The binder covers a surface of the Halobacterial output domain-containing protein, from unclassified Dolichocephalovirinae, where helices lie beside a pair of strands and their connecting loop. Aromatic and aliphatic side chains mix here with polar and acidic ones. The target sequence may represent a single domain of the protein.

Target sequence: MSQQYVVGTNVPGYLPEEAPAGPMDWLDAVQTLRANLDADLDAVLETADTDPDYVTWLENSLQTVLIDADLETDRPDEQPQGVEVTFIDRVYFIAPEGA

Starting binder, a 69-residue minibinder: SRRYYTLTNKMKVEDKNGETIIVTLIFFVVEDEDEIVIEEVEADYPELDEETKKKSAKNAKKFLEIRRQ

In silico complex, binder last:
Amino acid sequence: MSQQYVVGTNVPGYLPEEAPAGPMDWLDAVQTLRANLDADLDAVLETADTDPDYVTWLENSLQTVLIDADLETDRPDEQPQGVEVTFIDRVYFIAPEGA
Amino acid sequence: SRRYYTLTNKMKVEDKNGETIIVTLIFFVVEDEDEIVIEEVEADYPELDEETKKKSAKNAKKFLEIRRQ
Repeated sequence: MSQQYVVGTNVPGYLPEEAPAGPMDWLDAVQTLRANLDADLDAVLETADTDPDYVTWLENSLQTVLIDADLETDRPDEQPQGVEVTFIDRVYFIAPEGA
Repeated sequence: SRRYYTLTNKMKVEDKNGETIIVTLIFFVVEDEDEIVIEEVEADYPELDEETKKKSAKNAKKFLEIRRQ
């Protein structure tokens, strides 16, 4: 029986503002997680027209969270129990349905 | 109405051998209506210099301030 997943985001310590997306299979969950992360990071970059030190830090942090997401989701020979990727004030997650 | 919480950020740094590593920073935050203060920064890389921690805290605070708009 194939495990189903939900995908969402929340501020640590708080319930998600919106219901997580799903259910979906693992590959769709990975694509959804990455799309959600890309969209949030694009919005963050639209506001980054300030101090060069801040821009450098932000670009480093954005690149790093994308690498982290790829590493945490690139496990094709195992059925994962879920993933959490953190970017500063938010967690982006894939969770088993019902968890 | 004072809140205490932590934030997590990952960033690339170069170690003493010039190799790129990913470091996890944990920011200990105090927030009230008027301001956000990052009181402490911990890293999972003991050799991370204090100046890098301070800059990261300053930038994380700025990130939060921009997001609140």

The binder's first strand runs past the target's Ile88 and along the helical stretch from Asn60 to Asp68. The binder's helix faces the target's Val44, Tyr54, Trp57 and Leu58, and its Arg67 forms salt bridges with the target's Asp40 and Asp89.

All structures and binding outcomes here are computed predictions, with no experimental measurement behind them. Each trial makes substitutions in the binder and is compared with the incumbent, the best design so far.

## Trial 1

Leu7 to Phe, in the first strand, ranks worse than the starting design. Leucine rests against the target's Ile88 and Asp89, whereas phenylalanine keeps only Ile88, and the backbone hydrogen bond from the binder's Thr8 to Ile88 disappears. The rigid ring probably fits this loop less well than a smaller, branched side chain.

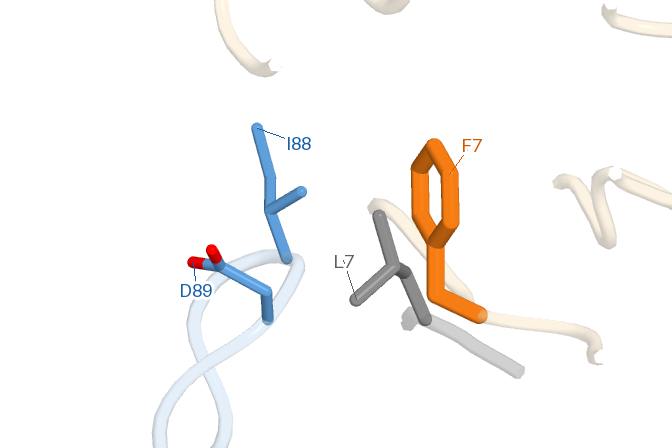
Leu7 to Phe beside Ile88 and Asp89, with the old side chain in gray, the new one in orange and the target's residues in blue. The close-ups each come from a single predicted structure, whose polar contacts are dashed; the discussion ignores those that don't recur across predictions.

## Trial 2

Ser56 to Val, in the helix, scores level with the incumbent. Both side chains only graze the target's Trp57, so the added hydrophobic bulk finds little use. Elsewhere, the binder's Asn59 gains a hydrogen bond to the target's Asp53, while Thr8 loses its backbone bond to Ile88. Serine stays.

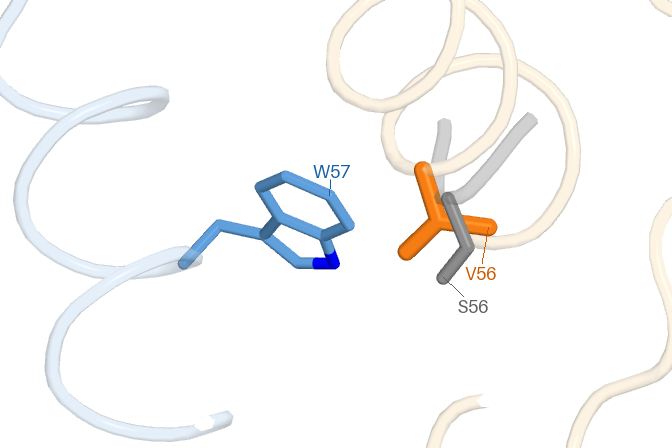
Ser56 to Val near the target's Trp57.

## Trial 3

Thr8 to Gln, Met11 to Tyr and Ser56 to Val together score far below the incumbent. The variant cannot be placed reliably on the target, so its contacts are unknown. Thr8 had lain against the target's Thr86, and losing its strand-favoring branched shape may matter, but that substitution is not isolated.

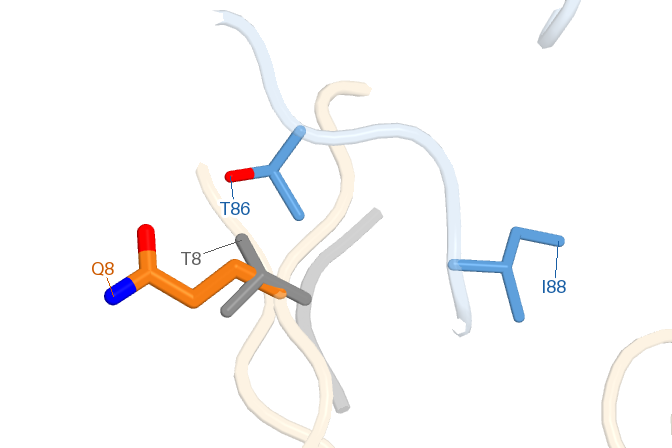
Thr8 to Gln with the target's Thr86 and Ile88, the variant laid onto the earlier design's pose.

## Trial 4

Arg3 to Ala leaves the ranking essentially unchanged. The arginine, early in the first strand, only brushes the target's Tyr14, and alanine makes no consistent contact. The position appears peripheral, and the starting design remains the incumbent.

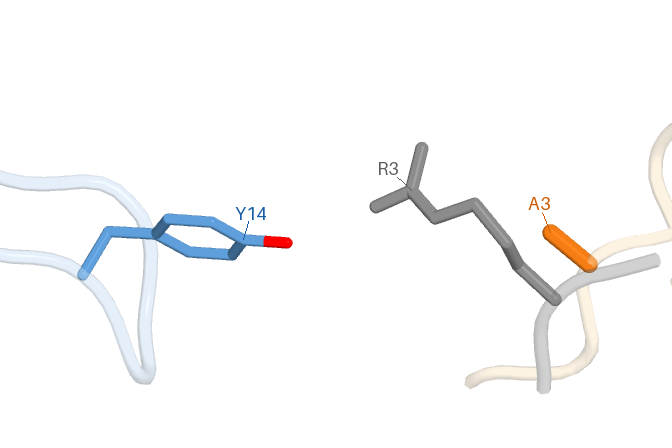
Arg3 to Ala near the target's Tyr14.

## Trial 5

Lys12 to Gln is predicted to bind more tightly and becomes the incumbent. In the first strand, lysine made backbone hydrogen bonds with the target's Asn60 and Thr64 and also bonded to Gln63. Glutamine gives these up, instead lying against Thr64 and hydrogen bonding to it. Nearby, the binder's Asn9 gains contact with the target's Trp57, and Lys10 with Thr64 and Val65. A shorter, neutral side chain may let the strand settle better against this helix.

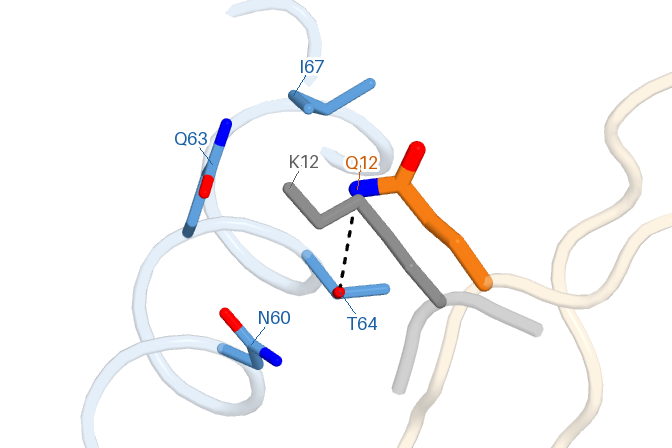
Lys12 to Gln with the target's Asn60, Gln63, Thr64 and Ile67.

## Trial 6

Phe63 to Leu is inferior by the score. From the binder's helix, phenylalanine reaches into a largely hydrophobic pocket formed by the target's Val44, Tyr54, Trp57, Leu58, Ile88 and Asp89. Leucine retains Tyr54, Trp57 and Ile88 but loses the rest, suggesting that it is too short to fill the space.

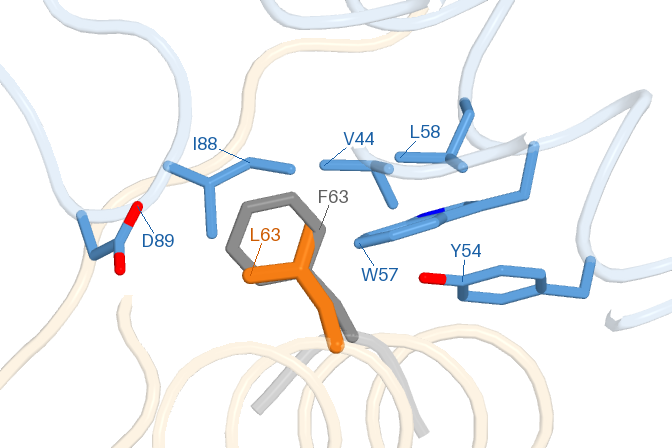
Phe63 to Leu among the target's Val44, Tyr54, Trp57, Leu58, Ile88 and Asp89.

## Trial 7

Asn59 to His ranks about even with the incumbent and is not kept. This helix position already touches the target's Tyr54 and Trp57, and the histidine ring adds Asp53. However, the binder's Asn9 and Ala60 lose Trp57, and Phe63 loses Tyr54, so gains and losses may cancel.

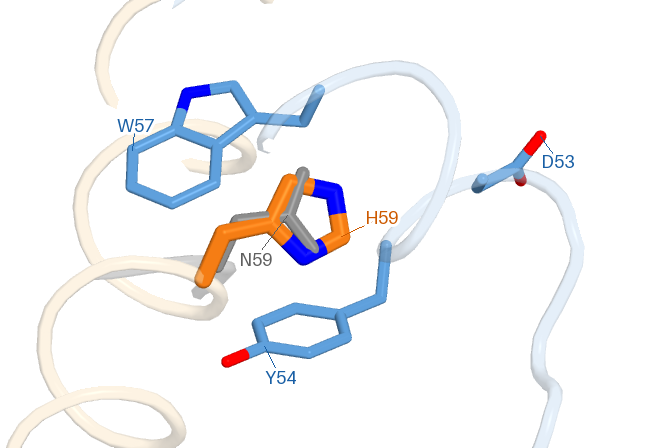
Asn59 to His beside the target's Asp53, Tyr54 and Trp57.

## Trial 8

Met11 to Tyr, now on its own, makes no real difference to the score. Methionine hardly reaches the target's Thr64 from the first strand, while tyrosine lies against Trp57 and Asn60. The binder's Lys10 meanwhile loses Thr64 and Val65, which may offset the new packing. Methionine stays.

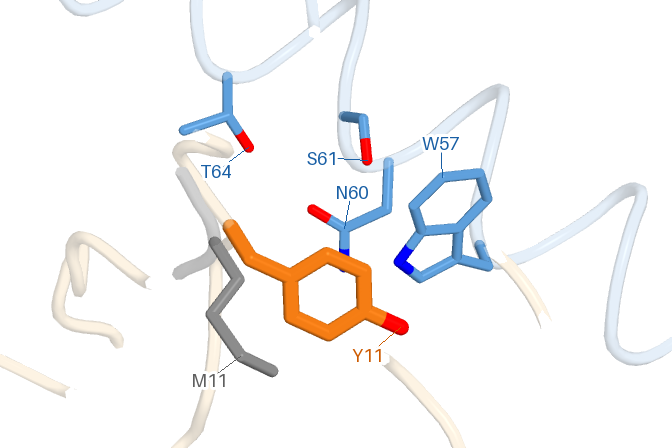
Met11 to Tyr with the target's Trp57, Asn60, Ser61 and Thr64.

## Trial 9

Met11 to Thr also scores alongside the incumbent. The small polar side chain skims the target's Thr64 just as methionine does, and no other contact changes. Methionine's length seems to contribute little here.

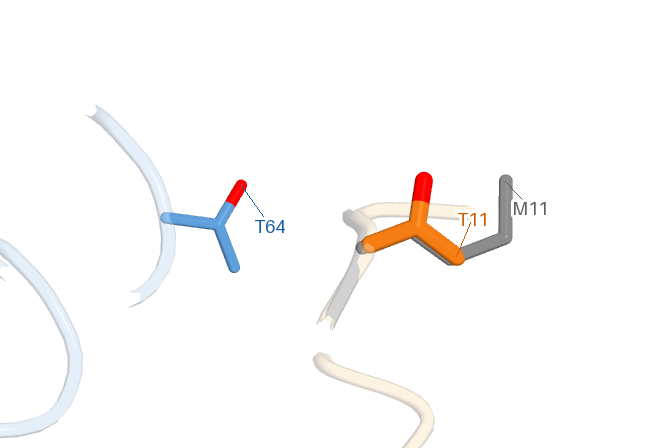
Met11 to Thr near the target's Thr64.

## Trial 10

With Met11 to Phe, the ranking again holds steady. Unlike tyrosine, this ring remains in only glancing contact with the target's Thr64. The binder's Gln12 loses its hydrogen bond to Thr64 without evident cost, so that bond alone is unlikely to explain glutamine's advantage.

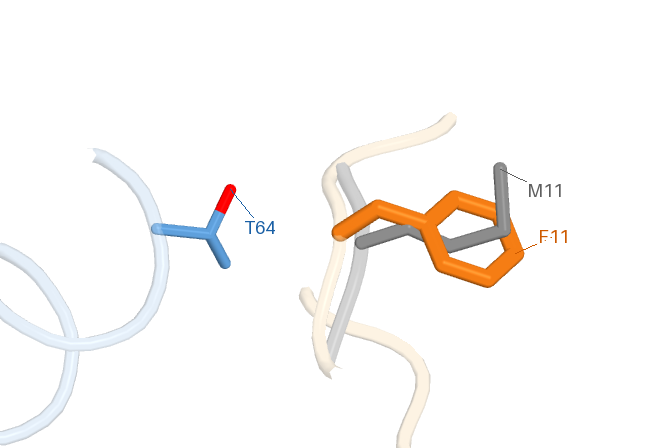
Met11 to Phe near the target's Thr64.

## Trial 11

Lys10 to Gln is predicted to bind more weakly. This first-strand lysine lies across the target's Thr64 and Val65 and forms a salt bridge with Asp68. Glutamine still touches Thr64 and hydrogen bonds to Asp68, but loses Val65 and the charge pairing. Since trial 8 sheds the Val65 contact without penalty, the missing positive charge is the likelier cause.

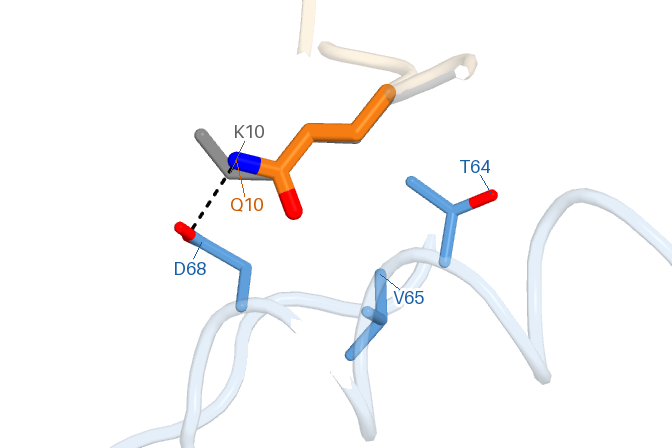
Lys10 to Gln with the target's Thr64, Val65 and Asp68.

## Trial 12

Asn59 to Trp ranks neither better nor worse. Like histidine, tryptophan adds the target's Asp53 to the existing Tyr54 and Trp57 contacts, and the binder's Asn9, Ala60 and Phe63 suffer the same losses. A larger ring seems only to redistribute packing around these target aromatics.

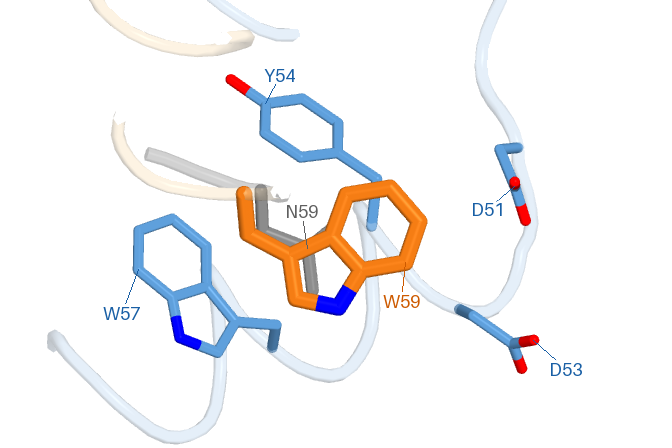
Asn59 to Trp with the target's Asp51, Asp53, Tyr54 and Trp57.

## Trial 13

Asn9 to Met scores much like the incumbent and is not adopted. In the first strand, asparagine touches the target's Trp57 and hydrogen bonds to Ser61, while methionine makes simple packing contacts with both. The binder's Gln12 gains backbone hydrogen bonds with the target's Asn60 and Thr64, which may help compensate for the lost polar contact.

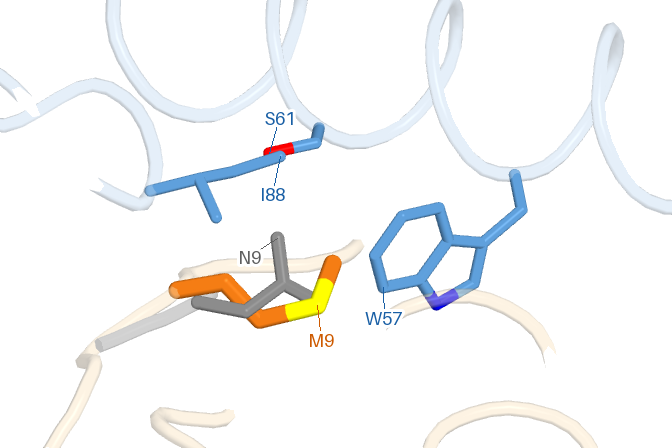
Asn9 to Met with the target's Trp57, Ser61 and Ile88.

## Trial 14

Ser56 to Phe, Phe63 to Met and Ile66 to Gln, all in the helix, together tie roughly with the incumbent, which stays. Phe56 settles against the target's Trp57. Met63 keeps the pocket contacts except Asp89, including the Val44 and Leu58 that leucine missed, and adds a backbone hydrogen bond with Tyr54. Gln66 gives up isoleucine's contacts with the target's Val44 and Thr47 but hydrogen bonds to Tyr54. Methionine's reach may make it a workable pocket residue, although its companions could be masking a cost.

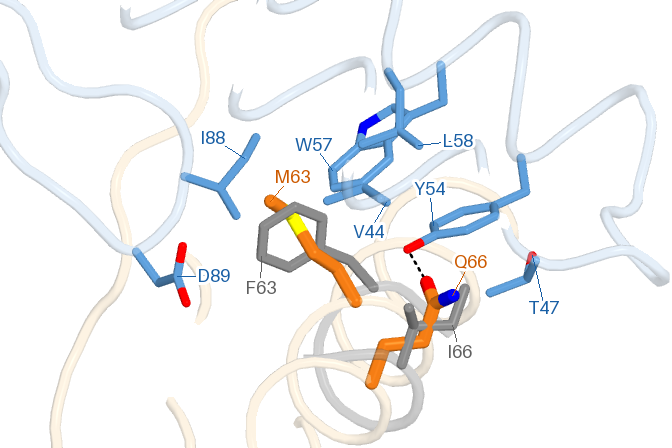
Phe63 to Met and Ile66 to Gln with the target's Val44, Thr47, Tyr54, Trp57, Leu58, Ile88 and Asp89.

## Trial 15

Leu7 to Phe, this time with Gln12 present, ranks far worse than the incumbent. Position 7 again loses the target's Asp89, and the binder's Thr8 loses its backbone bond to Ile88. That bond also vanishes harmlessly in trials 2 and 14, so the ring's own fit is the more plausible problem. The contacts do not explain why the penalty is larger now.

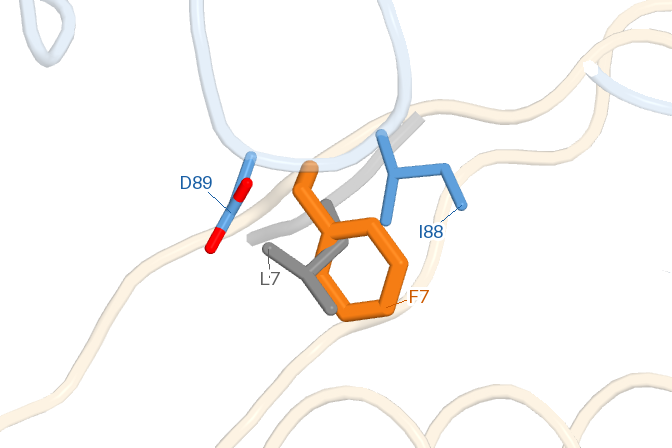
Leu7 to Phe beside the target's Ile88 and Asp89.

## Trial 16

Asn59 to Asp, Phe63 to Val and Arg67 to Ile are together far inferior by the score, and no dependable binding arrangement emerges. Each of these helix substitutions could contribute. Aspartate brings negative charge near the target's Asp53, valine is even smaller than leucine in the pocket, and isoleucine cannot replace arginine's salt bridges with the target's Asp40 and Asp89. Their effects cannot be separated.

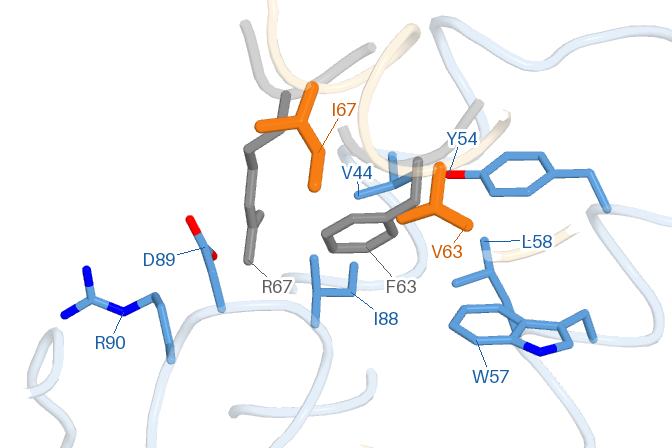
Phe63 to Val and Arg67 to Ile with the target's Val44, Tyr54, Trp57, Leu58, Ile88, Asp89 and Arg90.

## Trial 17

Met11 to Leu, Asn59 to His and Ile66 to Lys together score above the incumbent, and all three are carried forward. Leu11 nestles against the target's Trp57, Asn60 and Ser61, where methionine only skimmed Thr64. His59 again adds Asp53. Lys66 keeps the target's Val44 and trades Thr47 and Tyr54 for a salt bridge with Glu46. The binder's Gln12 also gains backbone hydrogen bonds with Asn60 and Thr64, while Thr8 loses its bond to Ile88.

His59 was neutral alone, which makes the new charge pair and the leucine packing attractive explanations. Neither is tested separately, however, so the credit belongs to the combination.

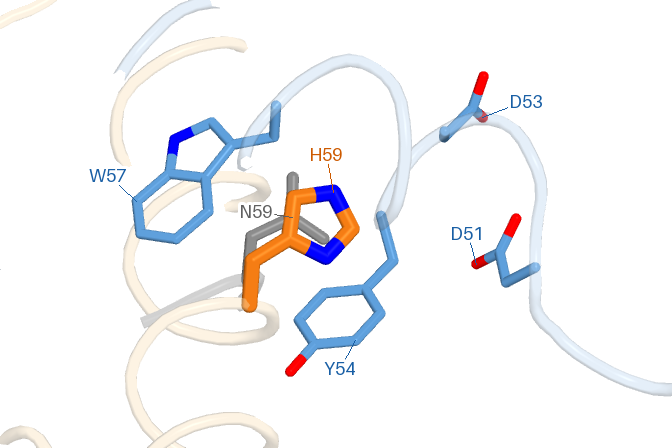
Asn59 to His with the target's Asp51, Asp53, Tyr54 and Trp57.

## Trial 18

Leu11 to Ser, Gln12 to Ala and Ala60 to Leu together score below the new incumbent and are dropped. Ser11 keeps only a faint touch on the target's Trp57. Ala12 loses glutamine's hydrogen bonds and its packing against Thr64, and scarcely meets Asn60. In the binder's helix, Leu60 gains firmer contact with Trp57, but Ser56 loses a hydrogen bond to it. The strand's thinner coverage of the target helix may outweigh the added packing, though no single substitution can be blamed.

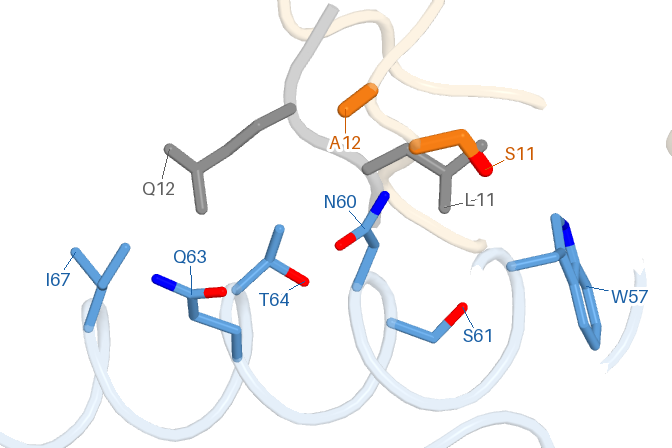
Leu11 to Ser and Gln12 to Ala with the target's Trp57, Asn60, Ser61, Gln63, Thr64 and Ile67.

## The best design and what the target favors

The overall best is the design from trial 17, which carries Met11 to Leu, Lys12 to Gln, Asn59 to His and Ile66 to Lys. It ranks better than the start, and its interface is predicted with confidence.

Final sequence: SRRYYTLTNKLQVEDKNGETIIVTLIFFVVEDEDEIVIEEVEADYPELDEETKKKSAKHAKKFLEKRRQ

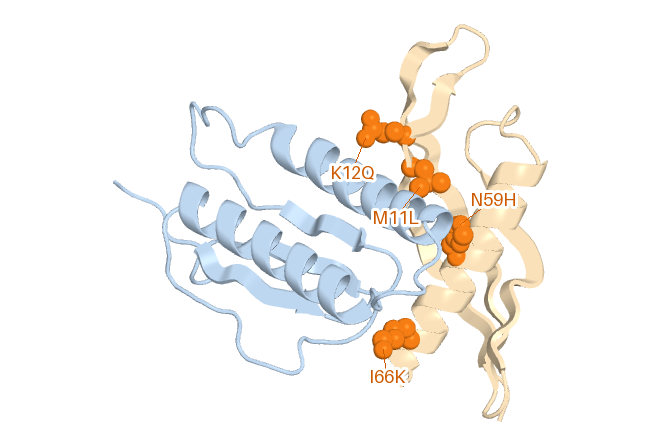
The whole final complex, with the target in pale blue, the binder in pale orange and the side chains that differ from the start as orange spheres.

The predictions favor a large hydrophobic side chain at binder position 63, long enough to reach the target's Val44 and Leu58. Phenylalanine serves well, and methionine may be tolerated. At position 7, they favor leucine against the target's Ile88 and Asp89.

Around this core, positive charges suit the target's acidic residues: binder Lys10 pairs with Asp68, Lys66 with Glu46, and Arg67 with Asp40 and Asp89. Only Lys10 is supported by a substitution made on its own. Along the target's helix, glutamine is preferred to lysine at binder position 12, beside Thr64, and Leu11 covers Trp57, Asn60 and Ser61 as part of the best combination.

Binder positions 3, 9, 11, 56 and 59 accept the single substitutions tried, and extra bulk near the target's Trp57 brings no predicted gain by itself. The predictions argue against phenylalanine at position 7, a shorter side chain at 63, removing the charge at 10, and, less certainly, shrinking positions 11 and 12 together.